The target was a bacterial SH3 domain-containing protein.

Target sequence: MQNNSQNRTPRPDVKEAPVKQPVSEKPFIGVVTDCLRLNVRKEPDPDAPVVAIVDALTQVDVDMEGSTELFCKVRTSDGIEGFCMKKYIQLRR

Starting nanobody (VHH), numbered sequentially along the chain: QVQLVESGGGLVQPGGSLRLSCAASGFPFGIYNANWYRQVPGQGLEWVTSITRSGRIYYADSVKGRFTVSRDNPKSTVSLQMNSLKPEDTGVYYCMADGGSDTQGGHWGQGTQVTVSS

Predicted structure:
């Protein structure tokens, strides 16, 4: 299982320093919880096609900007993008 | 008893056509989304196309323009017209009915083999 559980820190003041712009890392890692398997849908809609299925405790990357009120936009370790019901994704900091 | 039964698979030459059908019984098919998946030799399960309970249609990029999905709710069937078939379309095609649950599987058929080969 590929992990993307890196957390880091923000901002405008990075100069060049190549260096420190690691900046801020938001809690954009999610873990599948409260179910054995979770459908990944093509759109943030329960009627959209299921394009992947992820097992409990799988870590996924979460794109908070692309997420909706009820769905997280996720990317699996295999590179599949889609949407999972937010109630089954526990965000990590 | 909930059942989905696919039919219409077979051997066809490249450039040919096949029409698959999926007959549903034992559940209220009209309020389910219908889907086709395929398992290509040496690869995992791949989503192909869907037609939702409201009639919206989705196609995977690899089949757009060549495949057409349709459903007939009074007859509890979903069909897949496959034209301009290519060797890479070879696989076992599965029908699936999805009720909208995010954590439970849909109803699946047993599959029908499609082989595209010279």
């Amino acid at each position: 299982m590929q992990n993307n559980s890196q957390n880091r820190t923000p901002r405008p003041d990075v100069k060049e320093a190549p260096v420190k712009q690691p900046v801020s890392e938001k809690p954009f890692i999610g873990v599948v919880t409260d179910c054995l398997r979770l459908n990944v849908r093509k759109e943030p809609d329960p009627d959209a096609p299921v394009v992947a299925i992820v097992d409990a405790l799988t870590q996924v990357d979460v794109d908070m900007e692309g997420s909706t009120e009820l769905f997280c936009k996720v990317r699996t370790s295999d590179g599949i993008e889609g949407f999972c019901m937010k109630k089954y994704i526990q965000l990590r900091r | 008893q909930v059942q989905l039964v696919e039919s219409g698979g077979g051997l066809v030459q490249p450039g040919g056509s096949l029409r698959l059908s999926c007959a549903a019984s034992g559940f209220p098919f009209g309020i389910y989304n219908a889907n086709w998946y395929r398992q290509v030799p040496g690869q995992g399960l791949e989503w192909v196309t869907s037609i939702t309970r409201s009639g919206r249609i989705y196609y995977a990029d690899s089949v757009k323009g060549r495949f057409t999905v349709s459903r007939d709710n009074p007859k509890s069937t979903v069909s897949l017209q496959m034209n301009s078939l290519k060797p890479e379309d070879t696989g076992v095609y599965y029908c699936m009915a999805d009720g909208g649950s995010d954590t439970q599987g849909g109803h699946w058929g047993q599959g029908t083999q499609v082989t595209v080969s010279s």

All structures and changes in binding described here were predicted computationally, and none was measured experimentally.

The first round tested S50W in CDR2 of the nanobody, where the small Ser50 rested against target Pro49. The variant ranked lower than the starting design. Trp50 contacted target Ala48, Pro49 and Val50 and formed a hydrogen bond with the backbone of target Asp47, but binder Tyr58 lost contact with target Lys42. The bulky indole may have gained its contacts at the expense of the neighboring fit.

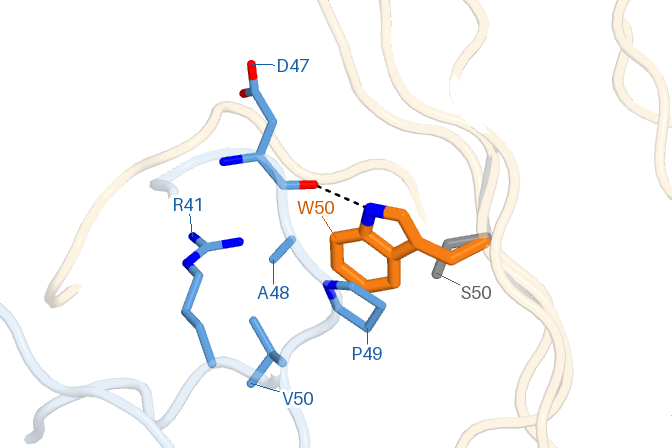
S50W with the previous binder superimposed on the new pose, showing the old side chain in gray, the new one in orange, and target Arg41 and Asp47 to Val50 in blue. Throughout, dashed lines are the polar contacts of just the one model drawn; the description keeps to bonds found in a majority of the models.

Round 2 introduced N33M in CDR1, replacing an asparagine that lay against target Asp47 and hydrogen-bonded to it. The ranking was essentially unchanged, and the starting design remained the current lead. Met33 touched target Asp47, Ala48 and Pro49 in a shifted pose, while binder Thr52 and the backbone of binder Arg53 formed hydrogen bonds with Asp47. These new interactions probably offset the lost bond.

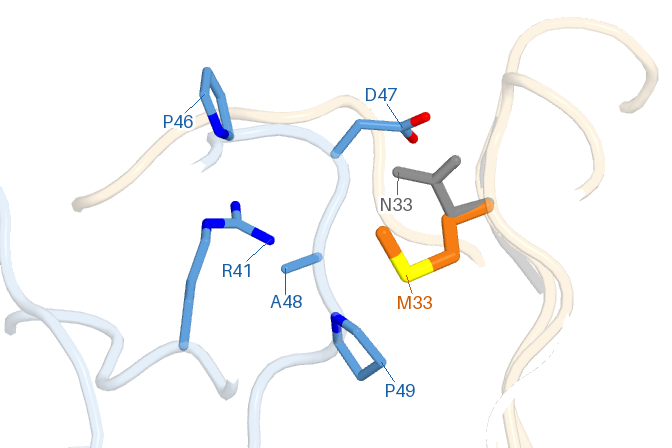
N33M near target Asp47, Ala48 and Pro49, with the previous binder superimposed.

In round 3, G100Y added an aromatic ring to CDR3 at a glycine that only grazed target Arg41 and Pro46. The predicted effect was negative. Tyr100 found no stable partner, and although binder Asn33 gained a hydrogen bond to the backbone of target Asp47, the backbone of binder Ser101 lost its bond to target Arg41. Glycine may allow a loop conformation that a large residue disfavors.

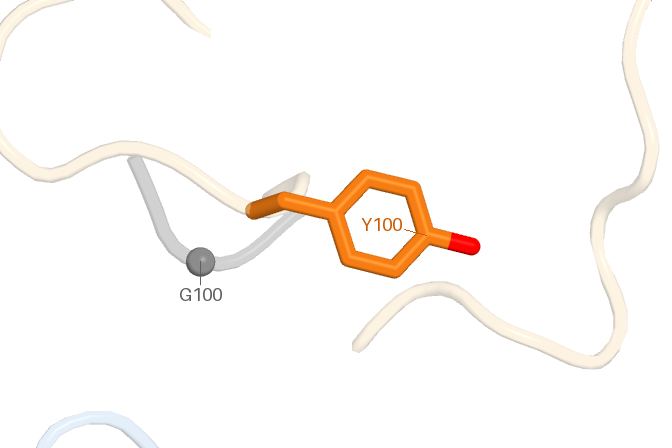
G100Y with the previous binder superimposed and no target residue close enough to be drawn.

Binder Arg53, in CDR2, formed a salt bridge with target Asp47, and round 4 replaced it through R53G. This replacement was expected to reduce affinity. Gly53 made no lasting contact with the target. A new hydrogen bond from binder Asn33 to the Asp47 backbone apparently could not compensate for the missing charge pair.

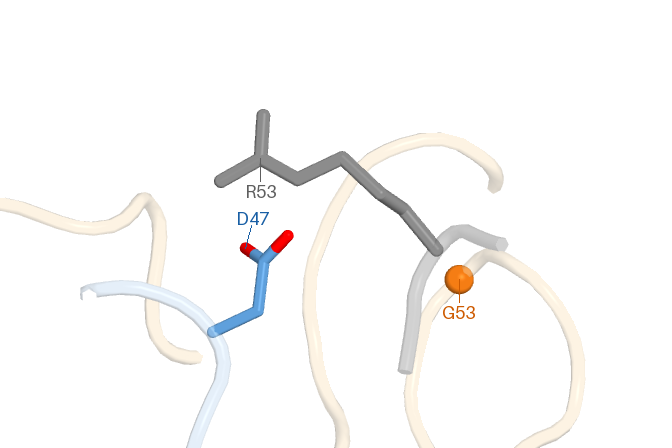
R53G beside target Asp47.

Round 5 returned to binder Gly100, at the fringe of target Arg41 and Pro46, with G100H. The variant ranked worse than the current lead. The pose moved, and His100 made only marginal contact with target Arg41 and Asp47. As with tyrosine, binder Asn33 gained a bond to the Asp47 backbone while binder Ser101 lost its backbone bond to Arg41, suggesting that a ring here disturbs the adjacent part of CDR3.

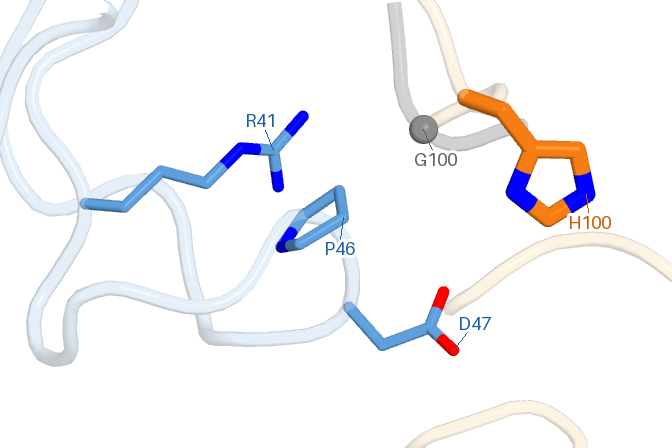
G100H near target Arg41, Pro46 and Asp47.

The replacement in round 6 was D98W, at a CDR3 aspartate that formed a salt bridge with target Arg41. It was predicted to impair binding severely. No reliable pose emerged, so the contacts of Trp98 could not be interpreted. Either the loss of charge or the added bulk could have been responsible.

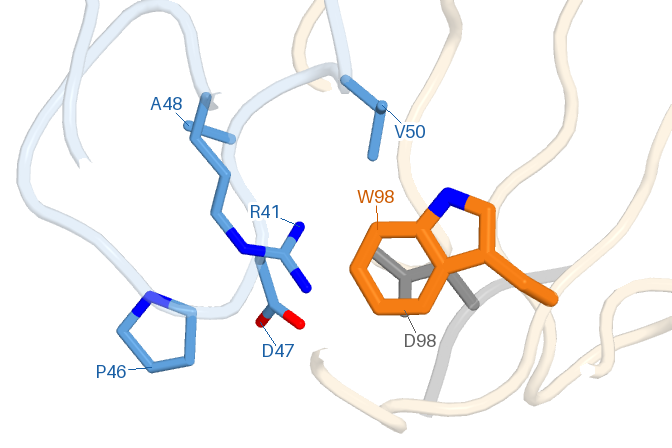
D98W with target Arg41, Pro46, Asp47, Ala48 and Val50.

Round 7 tested D98Q, exchanging the same acidic partner of target Arg41 for a neutral, polar side chain. This variant ranked far lower than the current lead. Gln98 merely brushed target Asn39, Arg41 and Val50. In the altered pose, binder Thr52 and Tyr58 reached target Asp47 and Ala48, respectively, and the backbone of binder Gly100 bonded to Arg41, but Tyr58 left target Lys42. Since glutamine is much smaller than tryptophan, the missing charge seemed the likelier common cause.

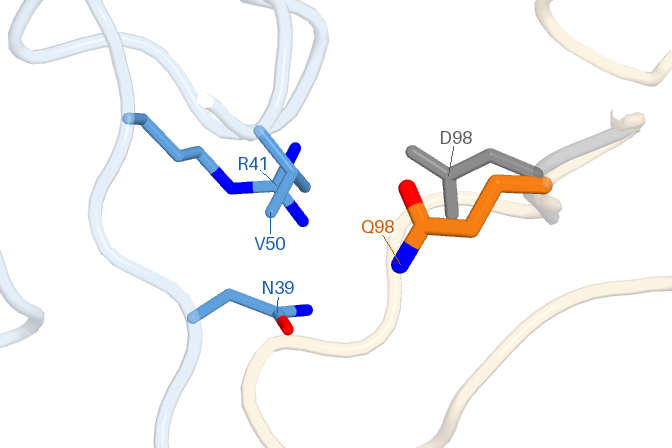
D98Q near target Asn39, Arg41 and Val50, with the previous binder superimposed.

In round 8, D102E lengthened an acidic CDR3 side chain by one methylene group. Binder Asp102 had lain against target Met85 and Tyr88 and shared a backbone-to-backbone hydrogen bond with target Asn39. The replacement was expected to enhance affinity, and the variant became the current lead. Glu102 kept the backbone bond and the Met85 contact, no longer rested on Tyr88, and now lay against target Phe71 and Arg41, forming a salt bridge with the latter. Its extra reach probably let it give Arg41 a second acidic partner alongside binder Asp98.

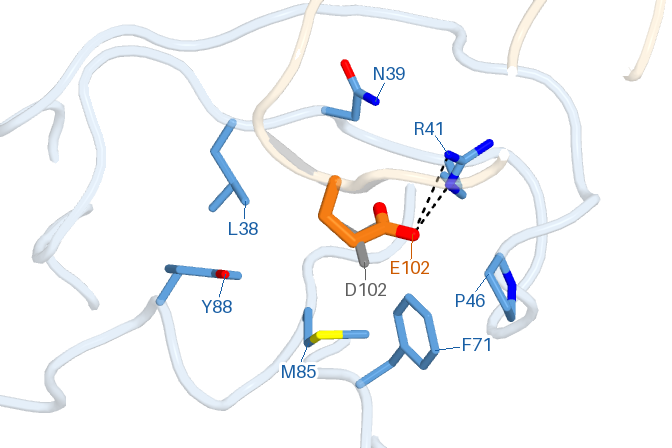
D102E among target Asn39, Arg41, Phe71, Met85 and Tyr88.

Round 9 examined T103I at the next CDR3 position, where threonine contacted target Cys35 and Tyr88. The predicted effect was neutral, and the replacement was not retained. Ile103 touched the same two residues. Both side chains are β-branched, so shape may have mattered more here than the threonine hydroxyl.

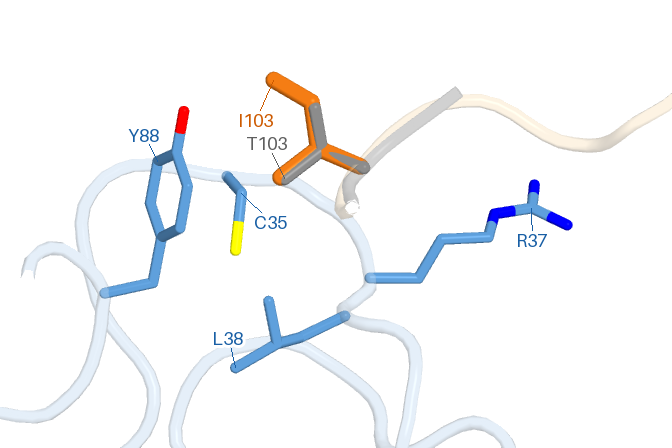
T103I beside target Cys35 and Tyr88, with the previous binder superimposed.

In round 10, N33V placed a short hydrophobic residue where binder Asn33 touched and hydrogen-bonded to target Asp47. The variant ranked lower than the current lead. Val33 still lay against Asp47, but its side chain could not form the hydrogen bond. Unlike methionine, it brought no additional contacts, which may explain why the loss went uncompensated.

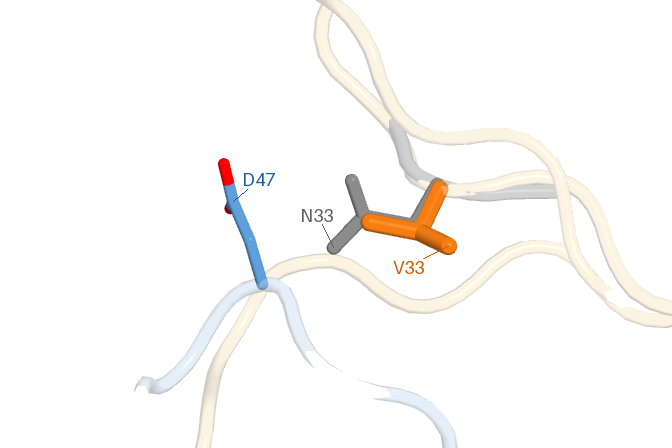
N33V beside target Asp47, with the previous binder superimposed.

Round 11 made the replacement D98I, with target Arg41 now paired to both binder Asp98 and Glu102. The predicted effect was strongly negative. Ile98 had only slight contact with target Asn39 and Val50. The backbones of binder Glu102 and Gln104 gained hydrogen bonds to Asn39, while binder Asn33 traded its earlier interactions with target Asp47 for a bond to that residue's backbone. Glu102 apparently could not stand in for the charge at position 98.

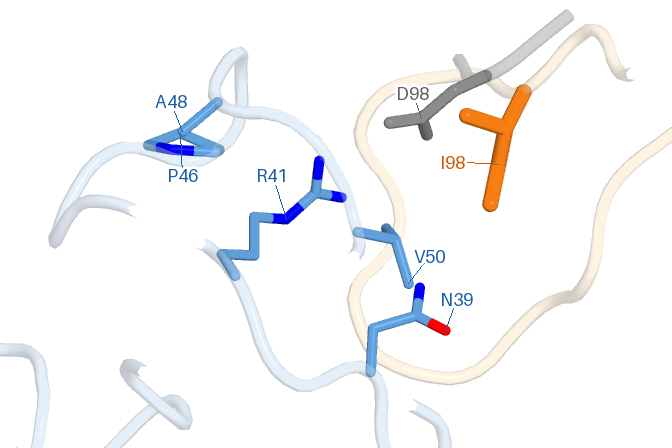
D98I near target Asn39, Arg41 and Val50.

Round 12 tested A34V in CDR1, at an alanine with no persistent target contact. The variant ranked higher and became the current lead, carrying both D102E and A34V. Val34 also stayed clear of the target. However, binder Asn35 gained a hydrogen bond to the backbone of target Val50, and binder Met96 came to rest against the same residue, while binder Asn33 kept its bond to target Asp47 but no longer packed against it. The effect was probably indirect, with the larger side chain adjusting the position of its neighbors.

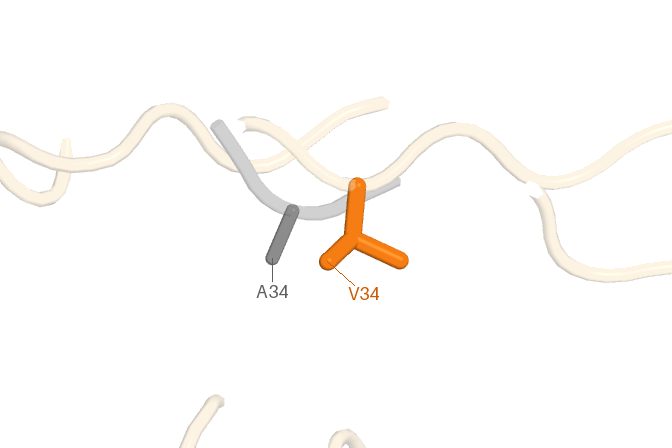
A34V, with no target residue close enough to be drawn.

In round 13, E102P replaced the glutamate that contacted target Arg41, Phe71 and Met85, formed a salt bridge with Arg41 and bonded backbone-to-backbone with target Asn39. The variant ranked about level with the current lead, so Glu102 was kept. Pro102 preserved the backbone bond and rested on target Met85 and Tyr88, without the salt bridge. The backbone of binder Gln104 also bonded to Asn39, and binder Asn33 again packed against target Asp47. These gains, perhaps with a stiffer loop, may have balanced the lost charge.

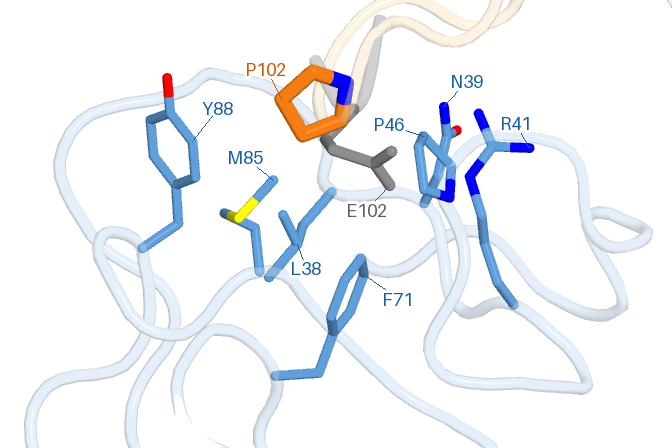
E102P among target Asn39, Arg41, Phe71, Met85 and Tyr88.

Round 14 introduced D98N, converting the binder carboxylate paired with target Arg41 into an amide of nearly the same size. The replacement was expected to reduce affinity sharply. Asn98 only skimmed target Arg41 and Val50, and the hydrogen bonds from binder Asn33 to target Asp47 and from binder Asn35 to the Val50 backbone both disappeared. With shape largely preserved, this was the clearest indication that position 98 depended on its negative charge.

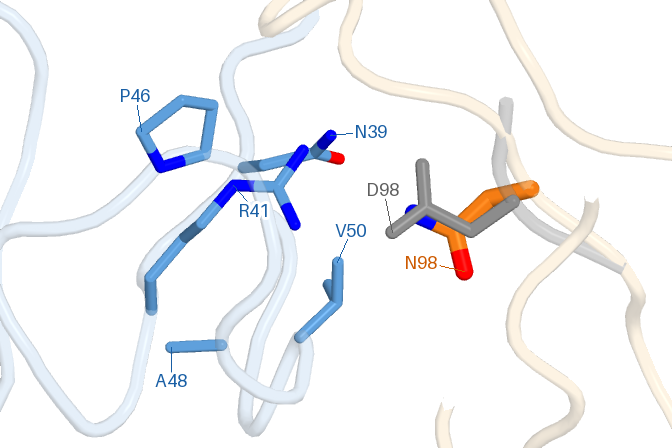
D98N near target Asn39, Arg41 and Val50.

Binder Tyr58, in CDR2, lay across target Lys42, Glu43 and Pro49 and hydrogen-bonded to Glu43. Round 15 replaced it through Y58L, and the variant ranked far worse than the current lead. Leu58 still touched Lys42 and Pro49 but lost both interactions with Glu43. Hydrophobic contact alone seemed insufficient at a site suited to a long, flat side chain with a polar tip.

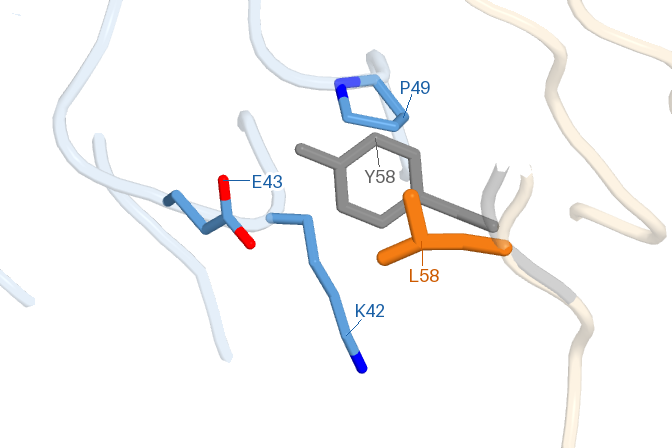
Y58L beside target Lys42, Glu43 and Pro49.

Round 16 tested N35T at the CDR1 asparagine that hydrogen-bonded to the backbone of target Val50. A large impairment of binding was predicted. Thr35 scarcely reached Val50, the pose shifted, and binder Asn33 lost its bond to target Asp47. Although threonine is also polar, it was probably too short to maintain the backbone interaction.

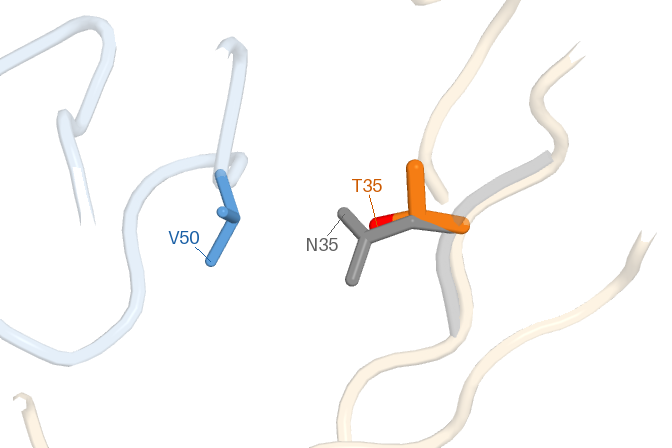
N35T near target Val50, with the previous binder superimposed.

In round 17, S50V put a branched hydrophobic side chain in place of the binder serine resting on target Pro49. The variant ranked much lower than the current lead. The new valine hardly touched Pro49, and the binder moved. Its Asn35 lost the bond to the backbone of target Val50, its Trp47 left target Val51, and its Tyr58 left target Lys42. Together with the tryptophan result, this suggested that a small residue here lets the surrounding side chains settle against the target.

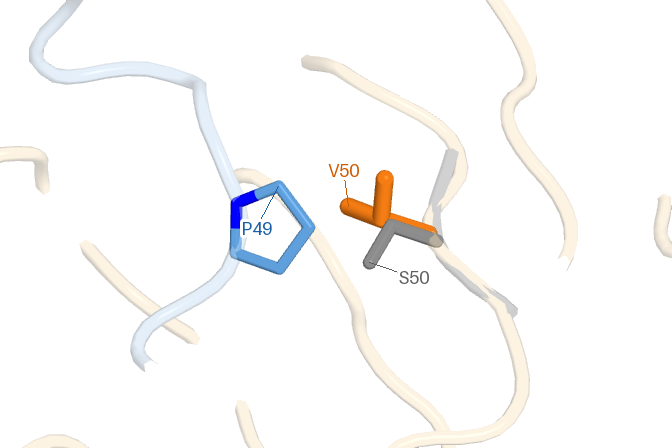
S50V near target Pro49, with the previous binder superimposed.

Round 18 introduced R53L at the binder arginine that formed a salt bridge with target Asp47. The predicted effect was negative. Leu53 made no consistent target contact. Binder Asn33 gained a bond to the Asp47 backbone, but binder Asn35 lost its bond to the backbone of target Val50. Because glycine and leucine both ranked lower despite their different sizes, the loss of the positive charge was the likely cause.

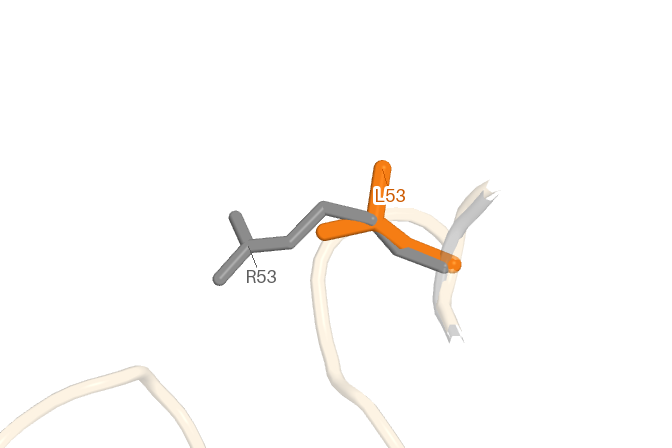
R53L with the previous binder superimposed and no target residue close enough to be drawn.

The best design overall combined A34V and D102E. It ranked far higher than the starting nanobody, and its interface was predicted with confidence.

Final sequence: QVQLVESGGGLVQPGGSLRLSCAASGFPFGIYNVNWYRQVPGQGLEWVTSITRSGRIYYADSVKGRFTVSRDNPKSTVSLQMNSLKPEDTGVYYCMADGGSETQGGHWGQGTQVTVSS

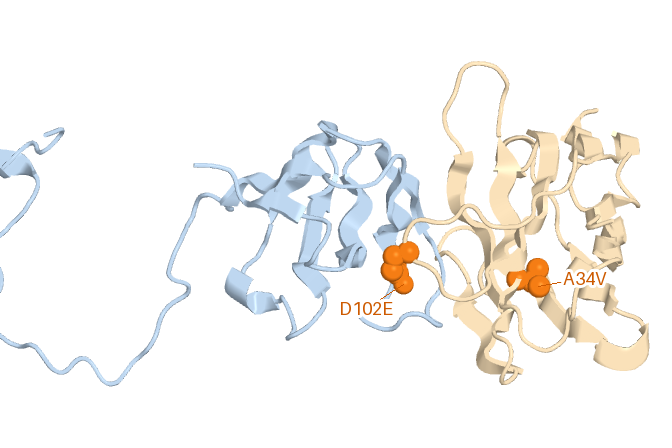
The final complex, with the target in pale blue, the binder in pale orange and the side chains of binder Val34 and Glu102 as orange spheres.

Taken together, the predictions favored a binder that matched the charges of this target. Foremost was an acidic partner for target Arg41 at binder position 98, where every neutral replacement ranked far below aspartate. Glutamate at binder position 102 added a second salt bridge, although proline did about as well, and both kept the backbone bond to target Asn39. Target Asp47 was best served by binder Arg53, supported by Asn33, for which methionine was tolerated but valine was not. Target Glu43 favored the hydrogen-bonding aromatic side chain of binder Tyr58 and, in the final model, also paired with binder Arg56, which was never varied.

Around target Pro49 and Val50, the predictions favored a small serine at binder position 50, an asparagine at 35 able to reach the target backbone, and valine at 34 as indirect support. Binder Tyr37, Trp47 and Met96 also contacted this stretch but were not tested. At binder position 103, threonine and isoleucine fitted similarly against target Cys35 and Tyr88. The changes to avoid were neutralizing binder Asp98 or Arg53, shortening Asn35 or Tyr58, enlarging Ser50, and placing a ring at Gly100.